# Minibinder mutations against a Bradyrhizobium OmpR/PhoB-type domain

A glycine just past the end of a helix marked one edge of the binding site, beside a hydrophobic stretch of methionine, leucine and valine. It belonged to the target, an OmpR/PhoB-type domain-containing protein from Bradyrhizobium.

Target sequence: MVVSTALPTQWRLTPKERDLFLSLLSNETVTKEMALLVLYGTEDRPEHSVAMFMSRVRAKTEAHGVTIETINRTGYRLVDRLVWAKTLKLDAVEH

Starting minibinder, 83 residues: SRRLRRLLRLLFGPFGENPNEMTEEEAARVSPEELLASAKRSKDKFGEFMAIVLLKRFRALAIKNGYSPELVAAIDRTIRILA

Backbone model:
Amino acid sequence: MVVSTALPTQWRLTPKERDLFLSLLSNETVTKEMALLVLYGTEDRPEHSVAMFMSRVRAKTEAHGVTIETINRTGYRLVDRLVWAKTLKLDAVEH
Amino acid sequence: SRRLRRLLRLLFGPFGENPNEMTEEEAARVSPEELLASAKRSKDKFGEFMAIVLLKRFRALAIKNGYSPELVAAIDRTIRILA
Repeated sequence: MVVSTALPTQWRLTPKERDLFLSLLSNETVTKEMALLVLYGTEDRPEHSVAMFMSRVRAKTEAHGVTIETINRTGYRLVDRLVWAKTLKLDAVEH
Repeated sequence: SRRLRRLLRLLFGPFGENPNEMTEEEAARVSPEELLASAKRSKDKFGEFMAIVLLKRFRALAIKNGYSPELVAAIDRTIRILA
């Protein structure tokens, strides 16, 4: 597998799903507010849109060992985030 | 809008707490020095990827709302500095 700043093409993530996953790699917790900005910028979209996109990302990545946890009323986190960052050779280690 | 205020809060708000909610008018006139300082604080708090997302969303807002070309150029320079 060629590892770069891009995610594996076999995951078949759309551009929005890819950006959302990259936010999960970059932050210990991705709040719903942050996810909306990642997905839509300043468009006024309902928060349940985030849940829909997370469900799609889970469905496409679960078979590859990815686990995304929902943190009630807060947001989402990628389980083993730093391991995934290292595996994918992304510069995702930050606060 | 609510999302606009959230963008501005995430990009500019970490400054010394929240002594103000930066208005759109104030954001439109932000100096390049304040923009860079805010962006570096956002990078420290949220990481490089998220800081660049915030700057790109601000850039898109700046273009849509007709903010000065000088501000757009400053945003572009700031992204290059962070990356």

All structures and binding effects here were computed rather than measured, and may be mistaken.

In the starting model, the binder's first helix lay against target E33, L36, L37 and T42. Binder F46, in the third helix, met target N27 and M34, while the fourth helix presented F49, M50, V53 and R57. Each round mutated the parent, meaning the best binder so far, and was compared with it.

## Round 1: L to Y at position 54

Predicted affinity decreased sharply with L to Y at position 54. The leucine, in the fourth helix, had only grazed target L37, and the tyrosine variant could not be placed reliably. There may have been too little room for the ring.

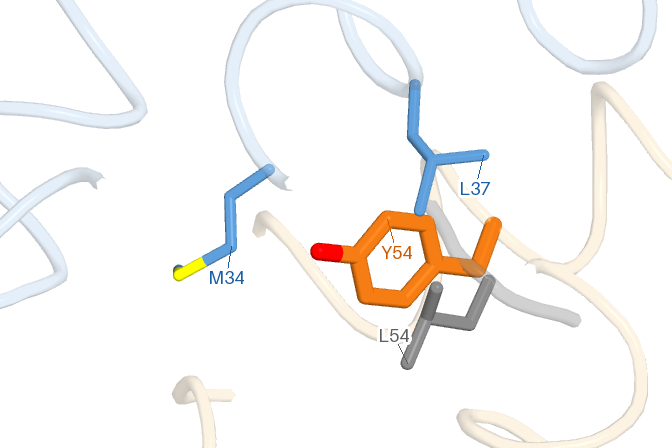
L to Y at position 54, with the old side chain in gray, the new in orange, and target M34 and L37 in blue. In every panel, a dashed line is a polar contact in that particular model; the text counts only contacts that most of the models share.

## Round 2: D to Y at position 44 and G to Y at position 47

With D to Y at position 44 and G to Y at position 47, the binder was predicted to bind much more weakly. Binder D44, in the third helix, had brushed target H95, and loop residue G47 had brushed target N27. No dependable complex emerged. Added bulk or lost loop flexibility could have been responsible, but the mutations were not separated.

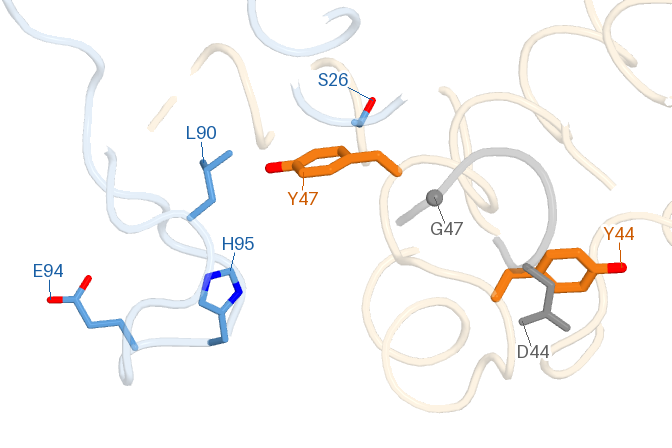
D to Y at position 44 and G to Y at position 47, with target S26, L90, E94 and H95.

## Round 3: E to L at position 48 and R to Q at position 57

Pairing E to L at position 48 with R to Q at position 57, both in the fourth helix, lowered predicted affinity. Binder R57 had hydrogen-bonded to the backbone of target L37 and V38 and rested against G41. Glutamine kept only the G41 contact. Binder L48 gained a faint contact with target D91, and binder R3 lost target L36. The missing hydrogen bonds were a plausible cause, though position 48 may have contributed.

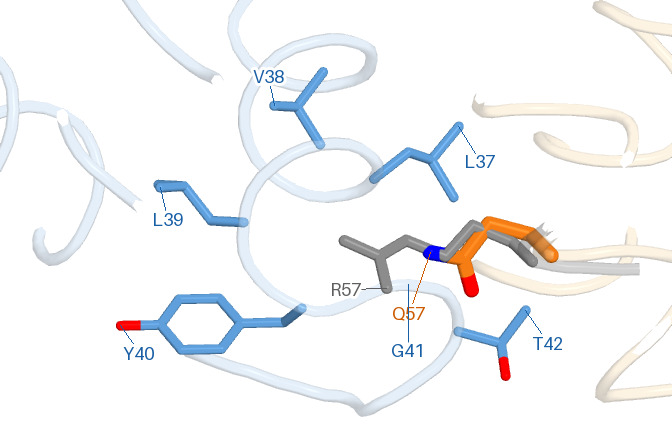
R to Q at position 57, with target L37 through T42.

## Round 4: E to S at position 48 and T to E at position 78

Predicted affinity was far lower after E to S at position 48 and T to E at position 78. Neither binder E48 nor T78, in the fifth helix, had touched the target consistently, and the variant's placement was uncertain. The contacts did not explain the loss.

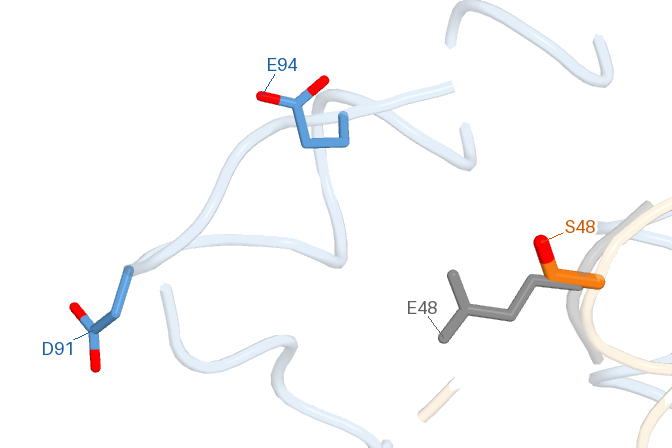
E to S at position 48, with target D91 and E94.

## Round 5: M to Y at position 22 and R to K at position 57

The variant with M to Y at position 22 and R to K at position 57 was predicted to bind more weakly. Binder loop position 22 had no lasting target contact in either form, and binder R6 gained packing against target L37. Lysine, like glutamine, stayed against target G41 without the backbone hydrogen bonds. This suggested that positive charge alone could not replace arginine's branched hydrogen-bonding group, although the mutation was again paired.

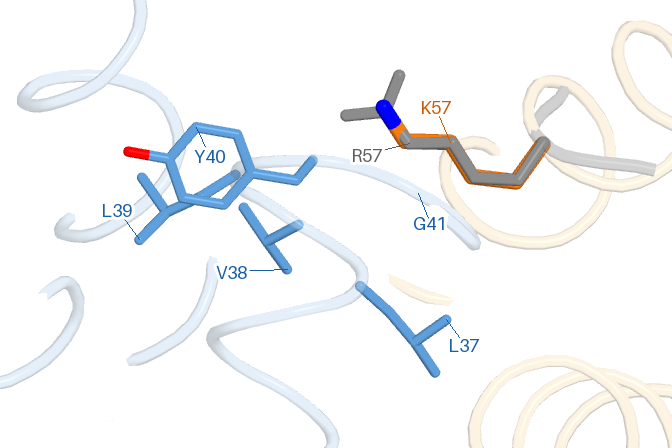
R to K at position 57, with target L37 through G41.

## Round 6: R to M at position 3

Predicted affinity increased with R to M at position 3. In the first helix, arginine had lain against target L36 and T42 and hydrogen-bonded to the backbone of target R45. Methionine gave up that bond, kept the packing, and added target L37 and E43. Its flexible, nonpolar chain probably suited the leucine surface better. This variant became the parent.

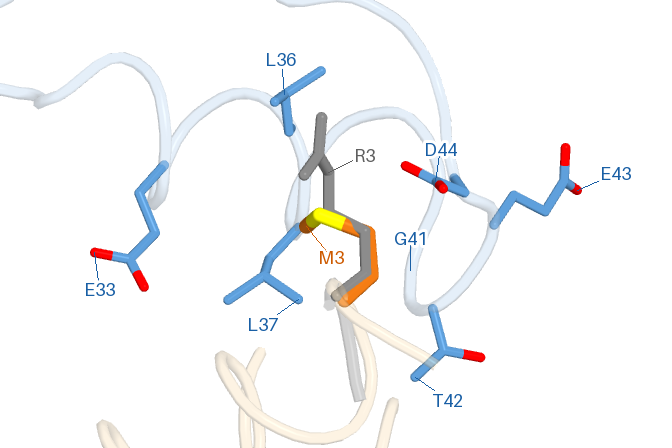
R to M at position 3, with target residues including L36, L37, T42 and E43.

## Round 7: F to Q at position 49

F to Q at position 49 greatly decreased predicted affinity. From the fourth helix, the phenylalanine had covered target V3, D19, L22, S23 and S26. With glutamine, the model found no convincing arrangement, perhaps because a flexible polar chain could not replace the ring's broad face.

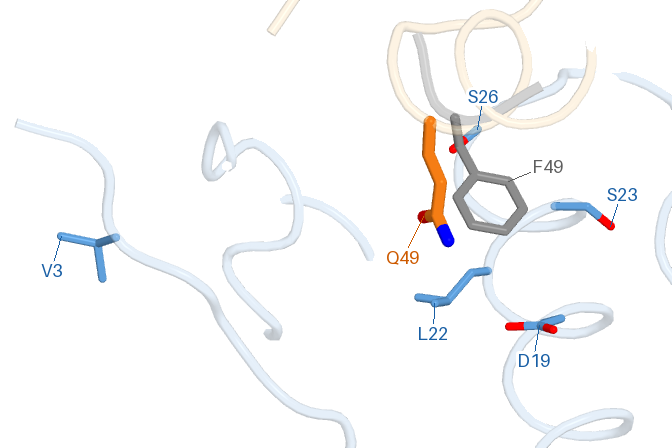
F to Q at position 49, with target V3, D19, L22, S23 and S26.

## Round 8: F to Q at position 46

The binder carrying F to Q at position 46 was predicted to bind far more weakly. The parent's ring had rested on target M34, a favorable pairing of aromatic and sulfur-containing side chains. Losing that nonpolar contact may explain why the variant had no well-defined position on the target.

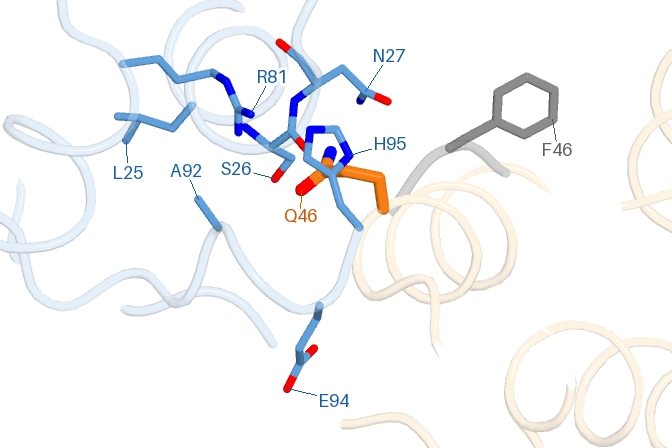
F to Q at position 46, laid onto the parent's pose, with target residues including L25, S26 and N27.

## Round 9: F to Y at position 49 and R to N at position 57

Together, F to Y at position 49 and R to N at position 57 gave lower predicted affinity. Tyrosine retained target L22, S23 and S26, but exchanged packing against V3 and D19 for a hydrogen bond to the D19 backbone. Asparagine touched target G41 without bonding to L37 or V38. The decline was milder than with glutamine at position 49, suggesting that keeping a ring helped, but either mutation could have caused it.

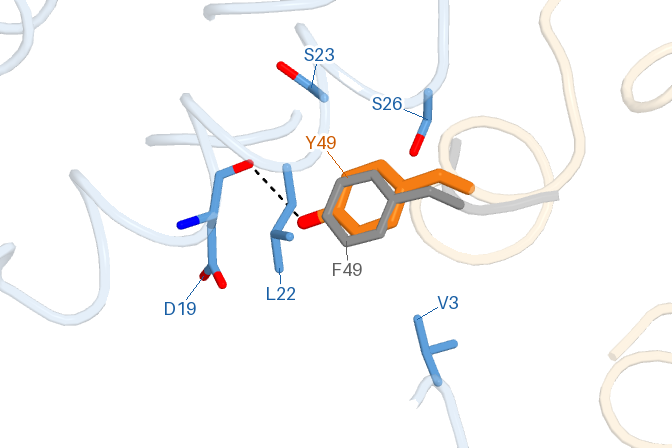
F to Y at position 49, with target V3, D19, L22, S23 and S26.

## Round 10: F to S at position 46

After F to S at position 46, predicted affinity was much lower. The new contacts could not be established, but serine was probably too short and polar to cover target M34 as the ring had.

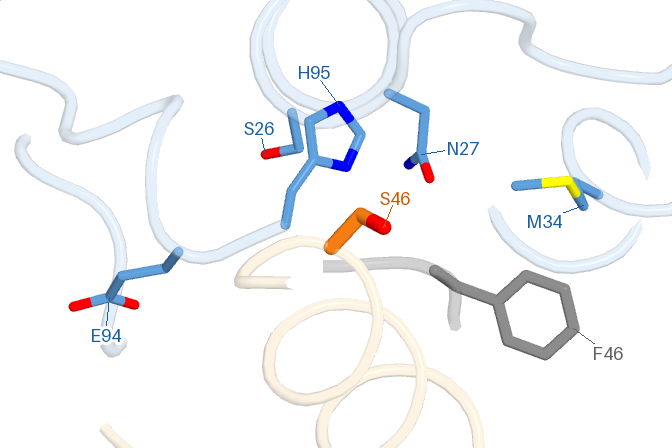
F to S at position 46, laid onto the parent's pose, with target residues including S26, N27 and M34.

## Round 11: F to T at position 49

A large decrease in predicted affinity followed F to T at position 49. The modelled complex was too uncertain to interpret. Threonine likely could not span the patch around target L22, and its branching near the backbone is also unfavorable in helices.

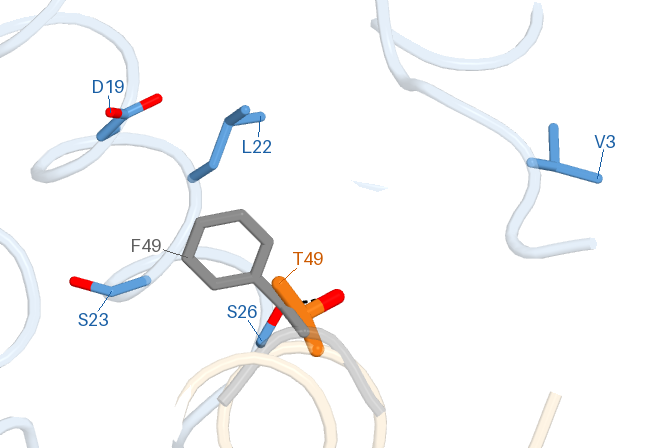
F to T at position 49, with target V3, D19, L22, S23 and S26.

## Round 12: L to V at position 4

With L to V at position 4, the binder was predicted to bind more tightly. Leucine had only skimmed target T42, whereas valine settled against it. The shorter side chain may have fitted more neatly between the binder's first helix and the target loop. V4 joined M3 in the parent.

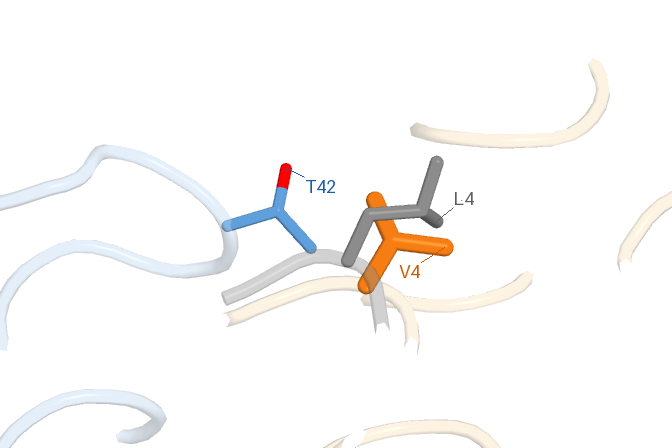
L to V at position 4, with target T42.

## Round 13: F to D at position 46

Predicted affinity decreased steeply with F to D at position 46. In this parent, F46 had contacted target N27 and M34 and made a backbone hydrogen bond to target S26. The aspartate variant yielded no trustworthy binding mode. Like glutamine and serine, it removed the nonpolar ring, and burying its charge may have added a further cost.

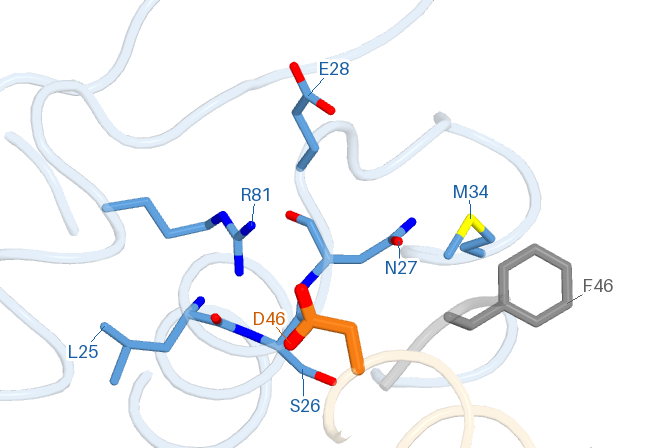
F to D at position 46, laid onto the parent's pose, with target residues including S26, N27, E28 and M34.

## Round 14: R to A at position 6 and G to N at position 13

Combining R to A at position 6 with G to N at position 13 gave higher predicted affinity. In the first helix, alanine kept arginine's packing against target E33 but lost the salt bridge. Binder loop position 13 had no persistent target contact before or after, while binder F46 gained a backbone hydrogen bond to target N27. The salt bridge from position 6 thus appeared dispensable, but neither mutation could be credited alone. Both were carried forward.

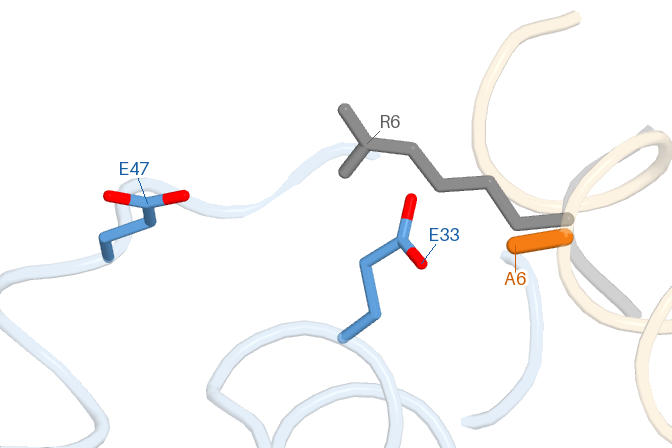
R to A at position 6, with target E33 and E47.

## Round 15: G to L at position 47

G to L at position 47 left predicted affinity far lower. The loop glycine had lightly touched target S26 and N27, and the leucine variant could not be positioned with confidence. As with tyrosine in round 2, a large side chain may have crowded the site or distorted the turn beside binder F46.

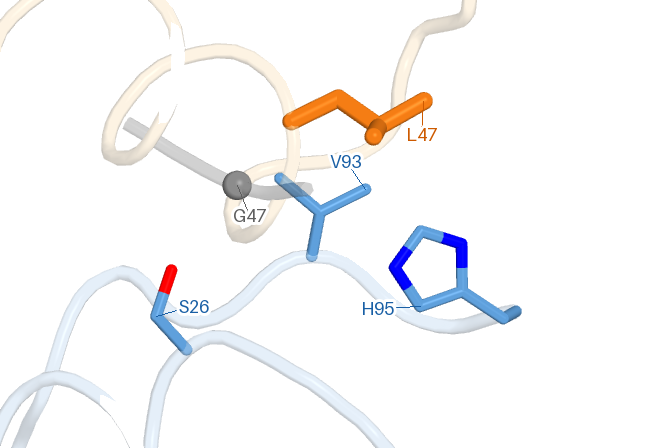
G to L at position 47, laid onto the parent's pose, with target S26, V93 and H95.

## Round 16: K to E at position 40 and D to E at position 44

Predicted affinity was essentially unchanged by K to E at position 40 and D to E at position 44. Neither third-helix position engaged the target steadily, before or after. Binder F49 and M50 gained backbone hydrogen bonds to target S26 without evident benefit, and the parent was retained.

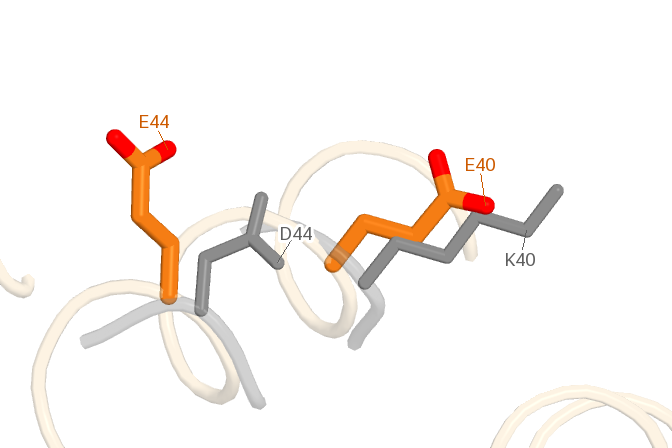
K to E at position 40 and D to E at position 44, with no target residue near enough to draw.

## Round 17: E to R at position 48

The variant with E to R at position 48 was predicted to bind much more weakly. Glutamate had made only glancing contact with target S26, too little to explain the result, and the variant's placement was unresolved. Since every variant that replaced E48 fared worse, its negative charge may have stabilized the start of the binder's fourth helix.

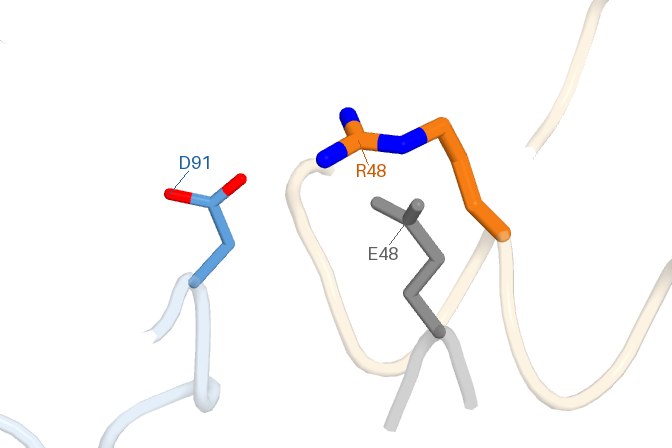
E to R at position 48, laid onto the parent's pose, with target D91.

## The resulting design

The best design came from round 14, and its predicted affinity was far higher than the start's. It carried R to M at position 3, L to V at position 4, R to A at position 6 and G to N at position 13.

Final sequence: SRMVRALLRLLFNPFGENPNEMTEEEAARVSPEELLASAKRSKDKFGEFMAIVLLKRFRALAIKNGYSPELVAAIDRTIRILA

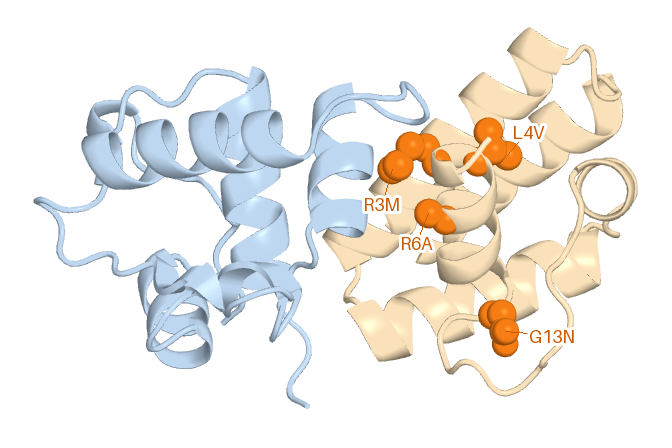
The final complex, with the target in pale blue, the binder in pale orange and the side chains that differ from the start as orange spheres.

## What the predictions favored

The predictions favored a hydrophobic center, with binder F46 on target M34 and binder F49 on target D19, L22 and S23. Binder M50 and V53 covered target V38, though neither was varied. Arginine appeared preferable at position 57, where it alone bonded to the backbone of target L37 and V38, but its replacements were tested only in pairs.

On the first helix, the preference was for nonpolar methionine at position 3 and compact valine at position 4, both against target T42. Alanine sufficed at position 6 alongside N13. In the confidently modelled final interface, binder R2 and R9 formed salt bridges with target D44 and E33, respectively.

The predictions argued against trading the rings at positions 46 and 49 for smaller polar or charged side chains, adding bulk at position 47 or 54, and replacing binder E48, however little it touched the target.